Target, a TIGR02266 family protein from Cystobacterineae (residues without a prefix): MDGNRRHKRIPSRLRCWCEGDNVTFYARVGDLSEGGLFLRTSTPLARGSRTLVRLHGEDRHELRAEATVIWARSEESSAAQGGEQAGPPGMGLQFAELAPPALEHLRRILAQEQRGTGALD

Starting antibody Fv (heavy chain H: and light chain L:, each numbered sequentially): VH: EVQLVQSGAEVKKPGASVKVSCKASGYTFTDHEIHWVRQAPGQGLEWIGYIDPGYQSATYRRKFQGRVTMTADTSTSTVYMELSSLRSEDTAVYYCARPQDDYPYIPEFGYWGQGTLVTVSS VL: DVQVTQSPSSLSASVGDRVTITCRSSQSLQDGEGTNLLSWYLHKPGKAPQLLIYEASTRASGVPDRFSGSGSGTDFTLTISSLQPEDFATYYCQQDLFLPLTFGQGTKVEIK

Modelled complex:
Amino acid sequence: MDGNRRHKRIPSRLRCWCEGDNVTFYARVGDLSEGGLFLRTSTPLARGSRTLVRLHGEDRHELRAEATVIWARSEESSAAQGGEQAGPPGMGLQFAELAPPALEHLRRILAQEQRGTGALD
Amino acid sequence: EVQLVQSGAEVKKPGASVKVSCKASGYTFTDHEIHWVRQAPGQGLEWIGYIDPGYQSATYRRKFQGRVTMTADTSTSTVYMELSSLRSEDTAVYYCARPQDDYPYIPEFGYWGQGTLVTVSS
Amino acid sequence: DVQVTQSPSSLSASVGDRVTITCRSSQSLQDGEGTNLLSWYLHKPGKAPQLLIYEASTRASGVPDRFSGSGSGTDFTLTISSLQPEDFATYYCQQDLFLPLTFGQGTKVEIK
């Protein structure tokens, strides 16, 4: 089995709302795959937290997807510890198993991101 | 030109419900959230929640959960906010508002309705 | 909920004065890209609120140059460099990084 085939990460400029314990907060997507995403946020949730991500594609239709925080880097940290990137605060999320309509929606969003929403600049 | 036009003032008794309308024009109705914000006399602005008219999905501030319902009628490009079990402290001007930016989304309210005064008195 | 608190609650000023209003947030309003998600509104009785500043320092379309915003993180300032007769109003800050969206309590700017 090709280990990276379905989980290749696509750079993204999408924005989303991430549901925390007492508040829902805005975050920017750093990268996105079928299996998860990296969110850039100054207020990352604790590792192991379950969350709901409300993600928009180009047409502003909202994908609601459950995910688990698998690593986090807080604003107080000045250096990456075990993350893929040294740098800004954020968190890595792993999607829960998505129902087929939600997975199809995610795939459309990934295709849009690959075609380059960056051309809108 | 984006416009949000609200229904007229209402006078209600405690325990009743009120349904305020917000008719949108000048843009594709299903492409933007509509938020609701109120201002009680002598008070500041208070966010109530929003609706996504395309999905008919809404998010409410916790203090209003269970008393507020937002709906959208795409055939008339109109959003409704219904507030039930009214109390005197619900007396306020109610505004609908739309974010200024289509993409990327940020709820910076560039467009507002004219406001609807709801008075709750016995 | 994230609280935003304005200072002062009210002030009296003359036309031509420089006016400064502050807004303090209970949590940082920087997103993961360093953008400060803080807006300022002007509100006159009987009229809808008007967006003045968004993302802490960007003027909304049609807003005069005398309005400026500054600050980052938790501390923000709206400045009116030379107050005009039409500027007597109540000003609100709003944070838009978190739901629920929250407004400051308002700063009423009065003539004299």

All structures and binding changes here come from computation, and none has been measured in an experiment.

## Variant 1

What does H:P107F + L:L99Y do to the starting design?

Prediction: Computed binding goes down. Originally, H:Pro107 in CDR-H3 and L:Leu99 in CDR-L3 both rest on the target's Trp17, and the leucine also meets Thr24, sharing a backbone hydrogen bond with it. The variant cannot be placed reliably on the target. The new rings may crowd Trp17, but their separate effects are unknown. The starting design remains the template, the best design so far and the base for the next variant.

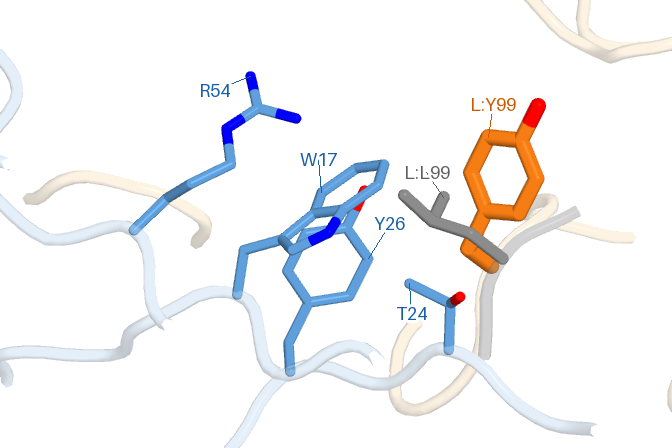
L:L99Y near Trp17, Thr24, Tyr26 and Arg54, with the old side chain gray, the new one orange and target residues blue. These views use one predicted model apiece and draw its polar contacts as dashes; only those that persist from model to model count as bonds in the text.

## Variant 2

How does H:H32Y fare in CDR-H1?

Prediction: This substitution is predicted to weaken binding. H:His32 only grazes Arg60, in a target loop. With the larger tyrosine, no dependable model of the complex emerges, so the contacts offer no explanation. The template keeps histidine.

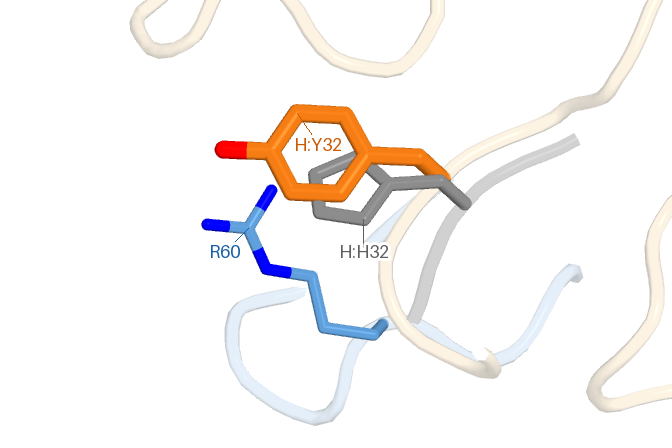
H:H32Y beside the target's Arg60.

## Variant 3

What follows when L:G32N adds a side chain to CDR-L1?

Prediction: Computed binding stays about the same. L:Gly32 brushes Arg40, Thr41 and Ser42, whereas asparagine lies against Arg40 and hydrogen-bonds to its backbone. Elsewhere, H:Tyr50 meets Glu62, and new hydrogen bonds join H:Thr30 to His61 and H:Tyr55 to Arg108. These added contacts bring no clear predicted benefit, and the template is unchanged.

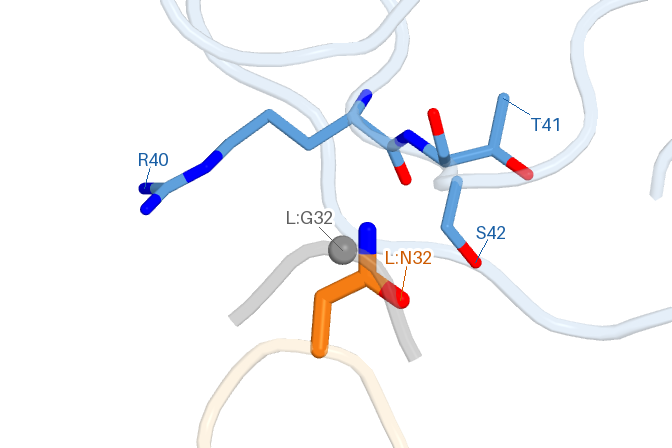
L:G32N with the target's Arg40, Thr41 and Ser42.

## Variant 4

What is the effect of H:P104Y + L:L99M?

Prediction: The pair lowers computed binding and is not kept. In the template, H:Pro104 of CDR-H3 leans on Arg15, while L:Leu99 contacts Trp17 and Thr24. The variant's position on the target is uncertain. Losing proline could loosen the heavy-chain loop, though the methionine might also be responsible.

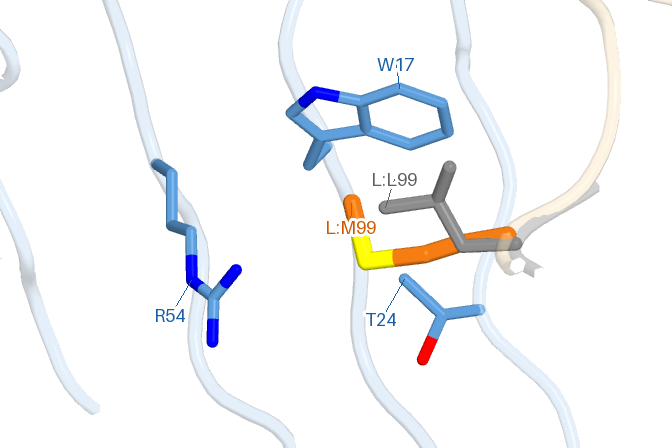
L:L99M among the target's Trp17, Thr24 and Arg54.

## Variant 5

What happens when L:L99E puts a negative charge in CDR-L3?

Prediction: Computed binding goes up. Glutamate preserves leucine's contacts with Trp17 and Thr24, including the backbone hydrogen bond, and adds a salt bridge to Arg54. Its methylene groups appear to stand in for leucine while its carboxylate complements the arginine. Elsewhere, H:Ile106 gains contact with Tyr26, and L:Asp31 loses its salt bridge to Arg28. This variant becomes the template.

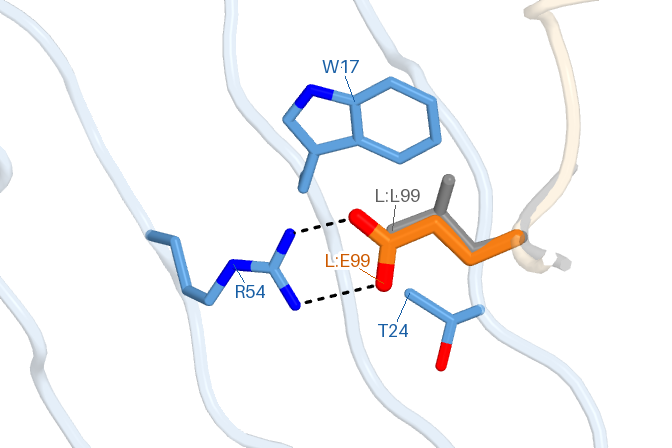
L:L99E with the target's Trp17, Thr24 and Arg54.

## Variant 6

How does the design respond to H:G54Y in CDR-H2?

Prediction: The substitution is predicted to strengthen binding greatly. H:Gly54 hardly reaches His61 in a target loop, but tyrosine settles against it, and H:Tyr50 gains a hydrogen bond to Arg64. The flat aromatic ring probably fills space that glycine leaves empty and gives the histidine a broad surface to rest on. H:Tyr54 joins L:Glu99 in the template.

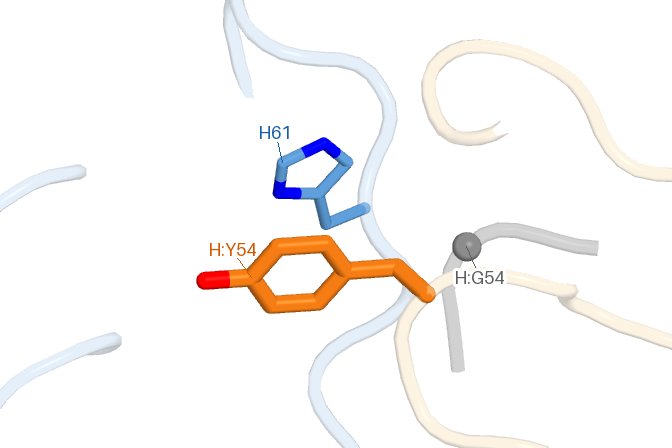
H:G54Y next to the target's His61.

## Variant 7

What does L:L101P do in CDR-L3?

Prediction: Computed binding drops sharply. L:Leu101 sits against Trp17, while proline makes no consistent contact with the target. Other contacts shift too: H:Tyr103 moves from Leu14 to Arg15, H:Asp31 replaces H:His32 against Arg60, and H:Ser57 leaves Arg64. Proline may be too short to reach the tryptophan and may also distort the loop. The template retains leucine.

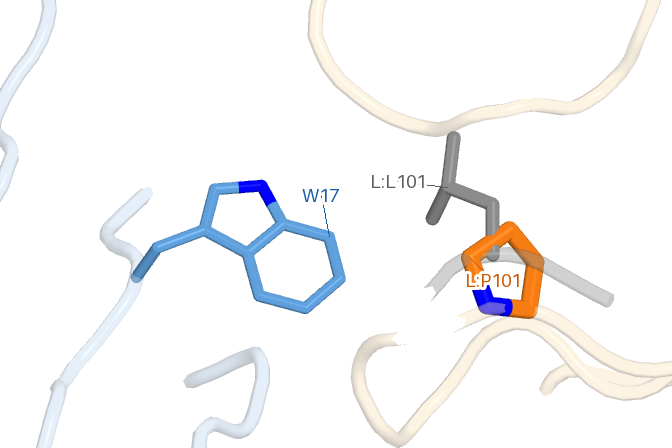
L:L101P and the target's Trp17.

## Variant 8

What comes of changing CDR-H2 with H:Y54L + H:A58W?

Prediction: Much weaker binding is predicted, so neither substitution is kept. The template's H:Tyr54 lies on His61, and H:Ala58 just skims Arg64. The variant has no trustworthy docked arrangement. Removing the tyrosine ring, adding tryptophan's bulk, or both could account for the loss.

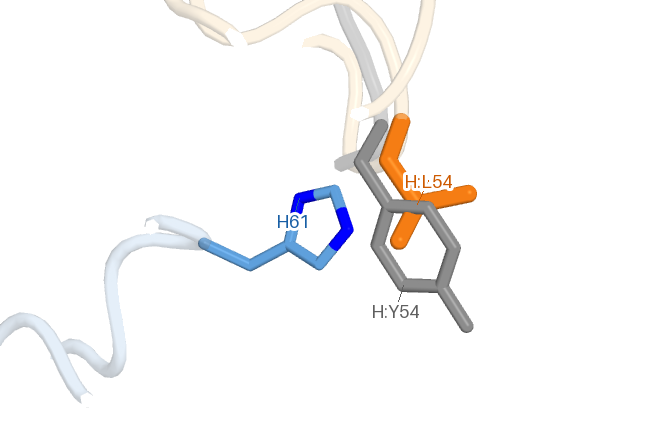
H:Y54L beside the target's His61.

## Variant 9

How does H:Y54I + L:F98R compare with the template?

Prediction: Computed binding goes down steeply. The pair removes the H:Tyr54 ring from His61 and the L:Phe98 ring, in CDR-L3, from Val23 and Phe25. The resulting complex is too uncertain to read new contacts from. A charged arginine seems ill suited to that nonpolar patch, but its effect cannot be separated from isoleucine's. The template stands.

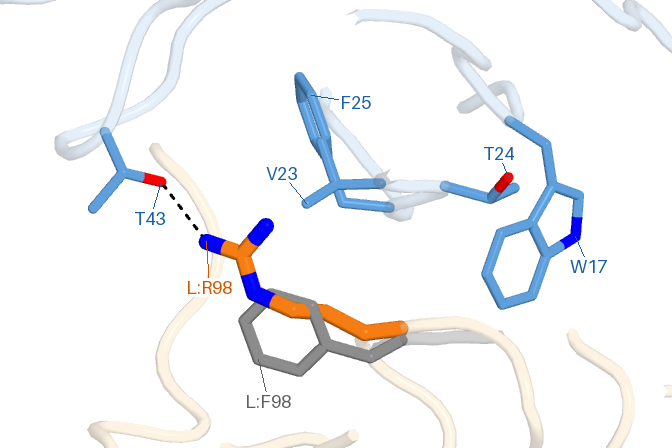
L:F98R with target residues including Val23 and Phe25.

## Variant 10

Where does H:T59E + H:D101Y take the design?

Prediction: Together they are predicted to weaken binding greatly, and both are set aside. In the template, H:Thr59 of CDR-H2 touches Arg54 and hydrogen-bonds to Arg64, while H:Asp101 of CDR-H3 makes a backbone hydrogen bond to Arg60. Glutamate might look a natural partner for the nearby arginines, yet the variant finds no reliable fit, leaving the cause unresolved.

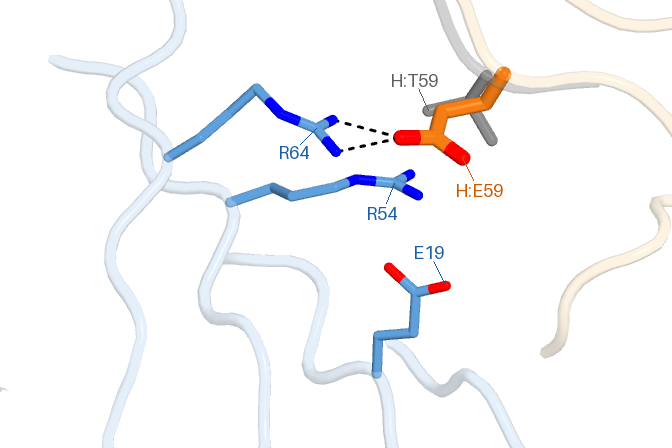
H:T59E among the target's Glu19, Arg54 and Arg64.

## Variant 11

What does H:Y54L do on its own?

Prediction: Computed binding falls far below the template's. Unlike tyrosine on His61, leucine holds no lasting contact with the target. H:Tyr50 and H:Tyr55 also come away from Glu62, and H:Tyr50 loses its hydrogen bond to Arg64. Hydrophobicity alone appears insufficient here, and the ring may help seat the rest of CDR-H2. Tyrosine stays.

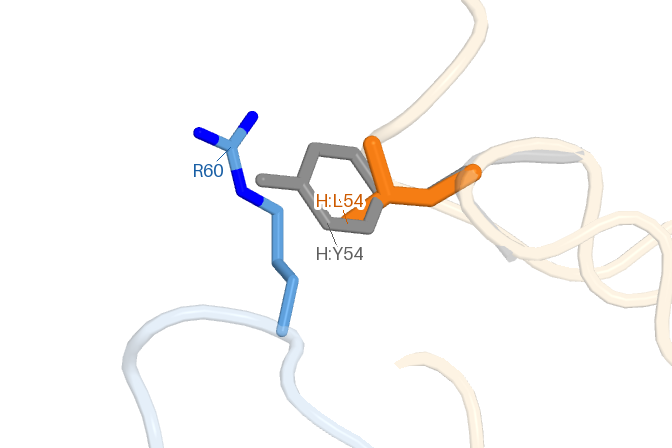
H:Y54L with the target's Arg60, the old binder superimposed on the new pose.

## Variant 12

How does H:D102Y play out in CDR-H3?

Prediction: There is essentially no change in computed binding. Aspartate and tyrosine both make a backbone hydrogen bond to Arg60, which may explain why such different side chains are tolerated. The hydrogen bond from H:Tyr50 to Arg64 disappears without evident cost. The template keeps aspartate.

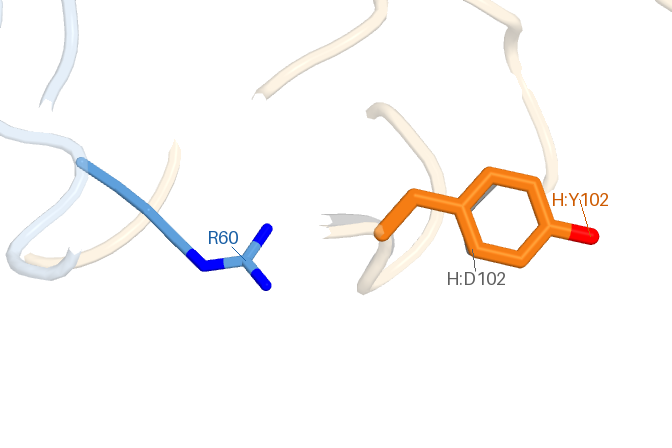
H:D102Y alongside the target's Arg60.

## Variant 13

What results from H:S57T + H:D101G?

Prediction: The combination is predicted to weaken binding and is dropped. In CDR-H2, threonine rests on Arg64 as H:Ser57 does. Glycine, however, loses the backbone hydrogen bond of H:Asp101 and scarcely meets Arg60, and H:Tyr50 no longer bonds to Arg64. A more flexible CDR-H3 is a plausible cause, although neither substitution is tested alone.

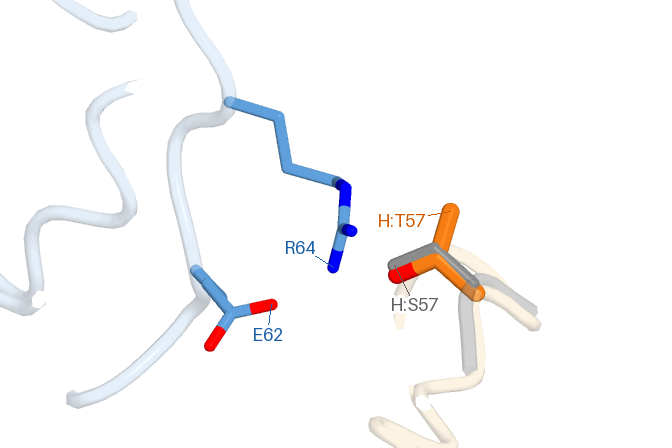
H:S57T near the target's Glu62 and Arg64.

## Variant 14

What happens with L:G32V + L:F98Y?

Prediction: Computed binding rises. Where L:Gly32 only skirts Arg40 and Thr41, valine nestles against both and against Ser42. Tyrosine maintains the contacts of L:Phe98 with Val23 and Phe25, and H:Ser57 gains a hydrogen bond to Arg64. Valine's closer fit may contribute, but the gain belongs to the pair, and both enter the template.

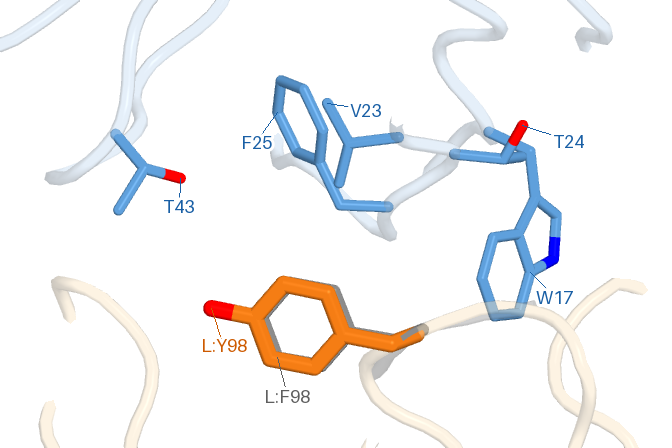
L:F98Y with the target's Trp17, Val23, Thr24, Phe25 and Thr43.

## Variant 15

How does an aromatic ring fare in CDR-L3 with L:L101F?

Prediction: A large loss of binding is predicted. L:Leu101 contacts Trp17 in the template, whereas the phenylalanine variant yields no credible placement. Taken with the proline result, this suggests that the space beside Trp17 suits leucine's particular size and shape. Leucine is retained.

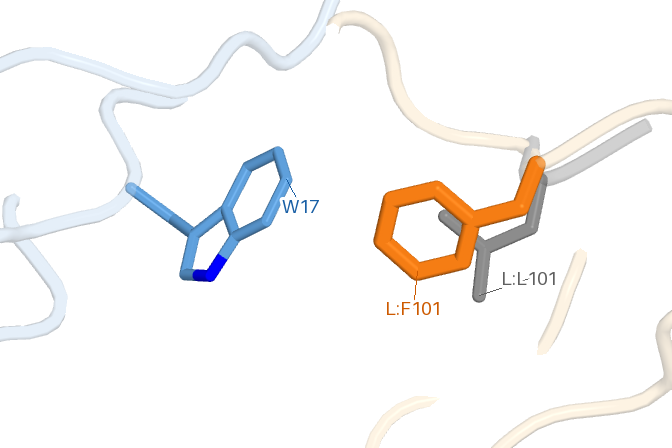
L:L101F next to the target's Trp17.

## Variant 16

What does L:V32Y change in CDR-L1?

Prediction: Computed binding goes down. Tyrosine keeps valine's contact with Arg40 but trades Thr41 and Ser42 for Pro88 and Pro89. The template's salt bridge between L:Asp31 and Arg28 is lost, as is the contact of H:Pro107 with Trp17. The larger side chain may nudge the antibody out of position. Valine stays in the template.

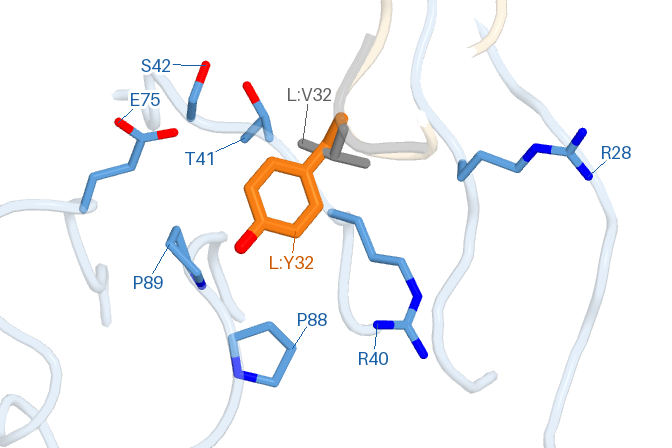
L:V32Y with target residues including Arg40, Thr41, Ser42, Pro88 and Pro89.

## Variant 17

What follows when H:Y54R brings a positive charge to CDR-H2?

Prediction: The substitution is predicted to weaken binding severely. Arginine still lies against His61 and even hydrogen-bonds to it. However, the hydrogen bonds from H:Asp31 to His61 and from H:Tyr50 to Arg64 vanish, and H:Tyr55 leaves Glu62. Touching His61 is apparently not enough, and tyrosine's shape may support the surrounding contacts. The template is unchanged.

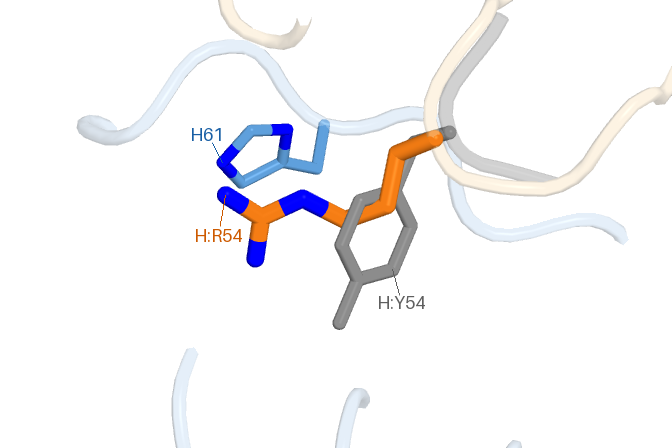
H:Y54R beside the target's His61.

## The resulting design

The best design overall is variant 14, which carries H:G54Y + L:G32V + L:F98Y + L:L99E and is predicted to bind far more strongly than the starting antibody.

Its sequence: VH: EVQLVQSGAEVKKPGASVKVSCKASGYTFTDHEIHWVRQAPGQGLEWIGYIDPYYQSATYRRKFQGRVTMTADTSTSTVYMELSSLRSEDTAVYYCARPQDDYPYIPEFGYWGQGTLVTVSS VL: DVQVTQSPSSLSASVGDRVTITCRSSQSLQDVEGTNLLSWYLHKPGKAPQLLIYEASTRASGVPDRFSGSGSGTDFTLTISSLQPEDFATYYCQQDLYEPLTFGQGTKVEIK

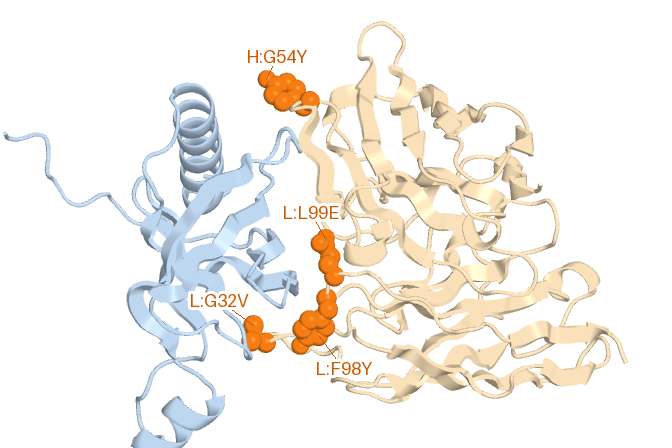
The whole final complex, with the target pale blue, the binder pale orange and side chains that differ from the start as orange spheres.

## What the predictions favor

On the heavy chain, the predictions favor H:Tyr54 against His61, where glycine, leucine and arginine all give much lower computed binding. Around it, H:Tyr50, H:Tyr55, H:Ser57 and H:Thr59 engage the surface formed by Arg54, Glu62 and Arg64. H:His32 and H:Asp101 hold Arg60 and appear worth preserving, although H:Asp101 is changed only in pairs. H:Asp102 tolerates tyrosine without benefit.

On the light chain, they favor L:Leu101 against Trp17 and an acidic L:Glu99, which reaches Arg54 while keeping its backbone bond to Thr24. In the modelled complex, L:Leu97 pairs backbones with Tyr26, and further acidic residues meet Arg15, Arg28 and Arg40. Compact L:Val32 beside Arg40, Thr41 and Ser42, and aromatic L:Tyr98 on Val23 and Phe25, are favored as a pair.

The predictions argue against proline or phenylalanine in place of L:Leu101, and against tyrosine in place of H:His32 or L:Val32. Replacing H:Pro104 or H:Pro107 with an aromatic residue also looks risky, on the evidence of paired substitutions only. Overall, they favor side chains that fill a gap or match a target charge while leaving neighboring contacts in place.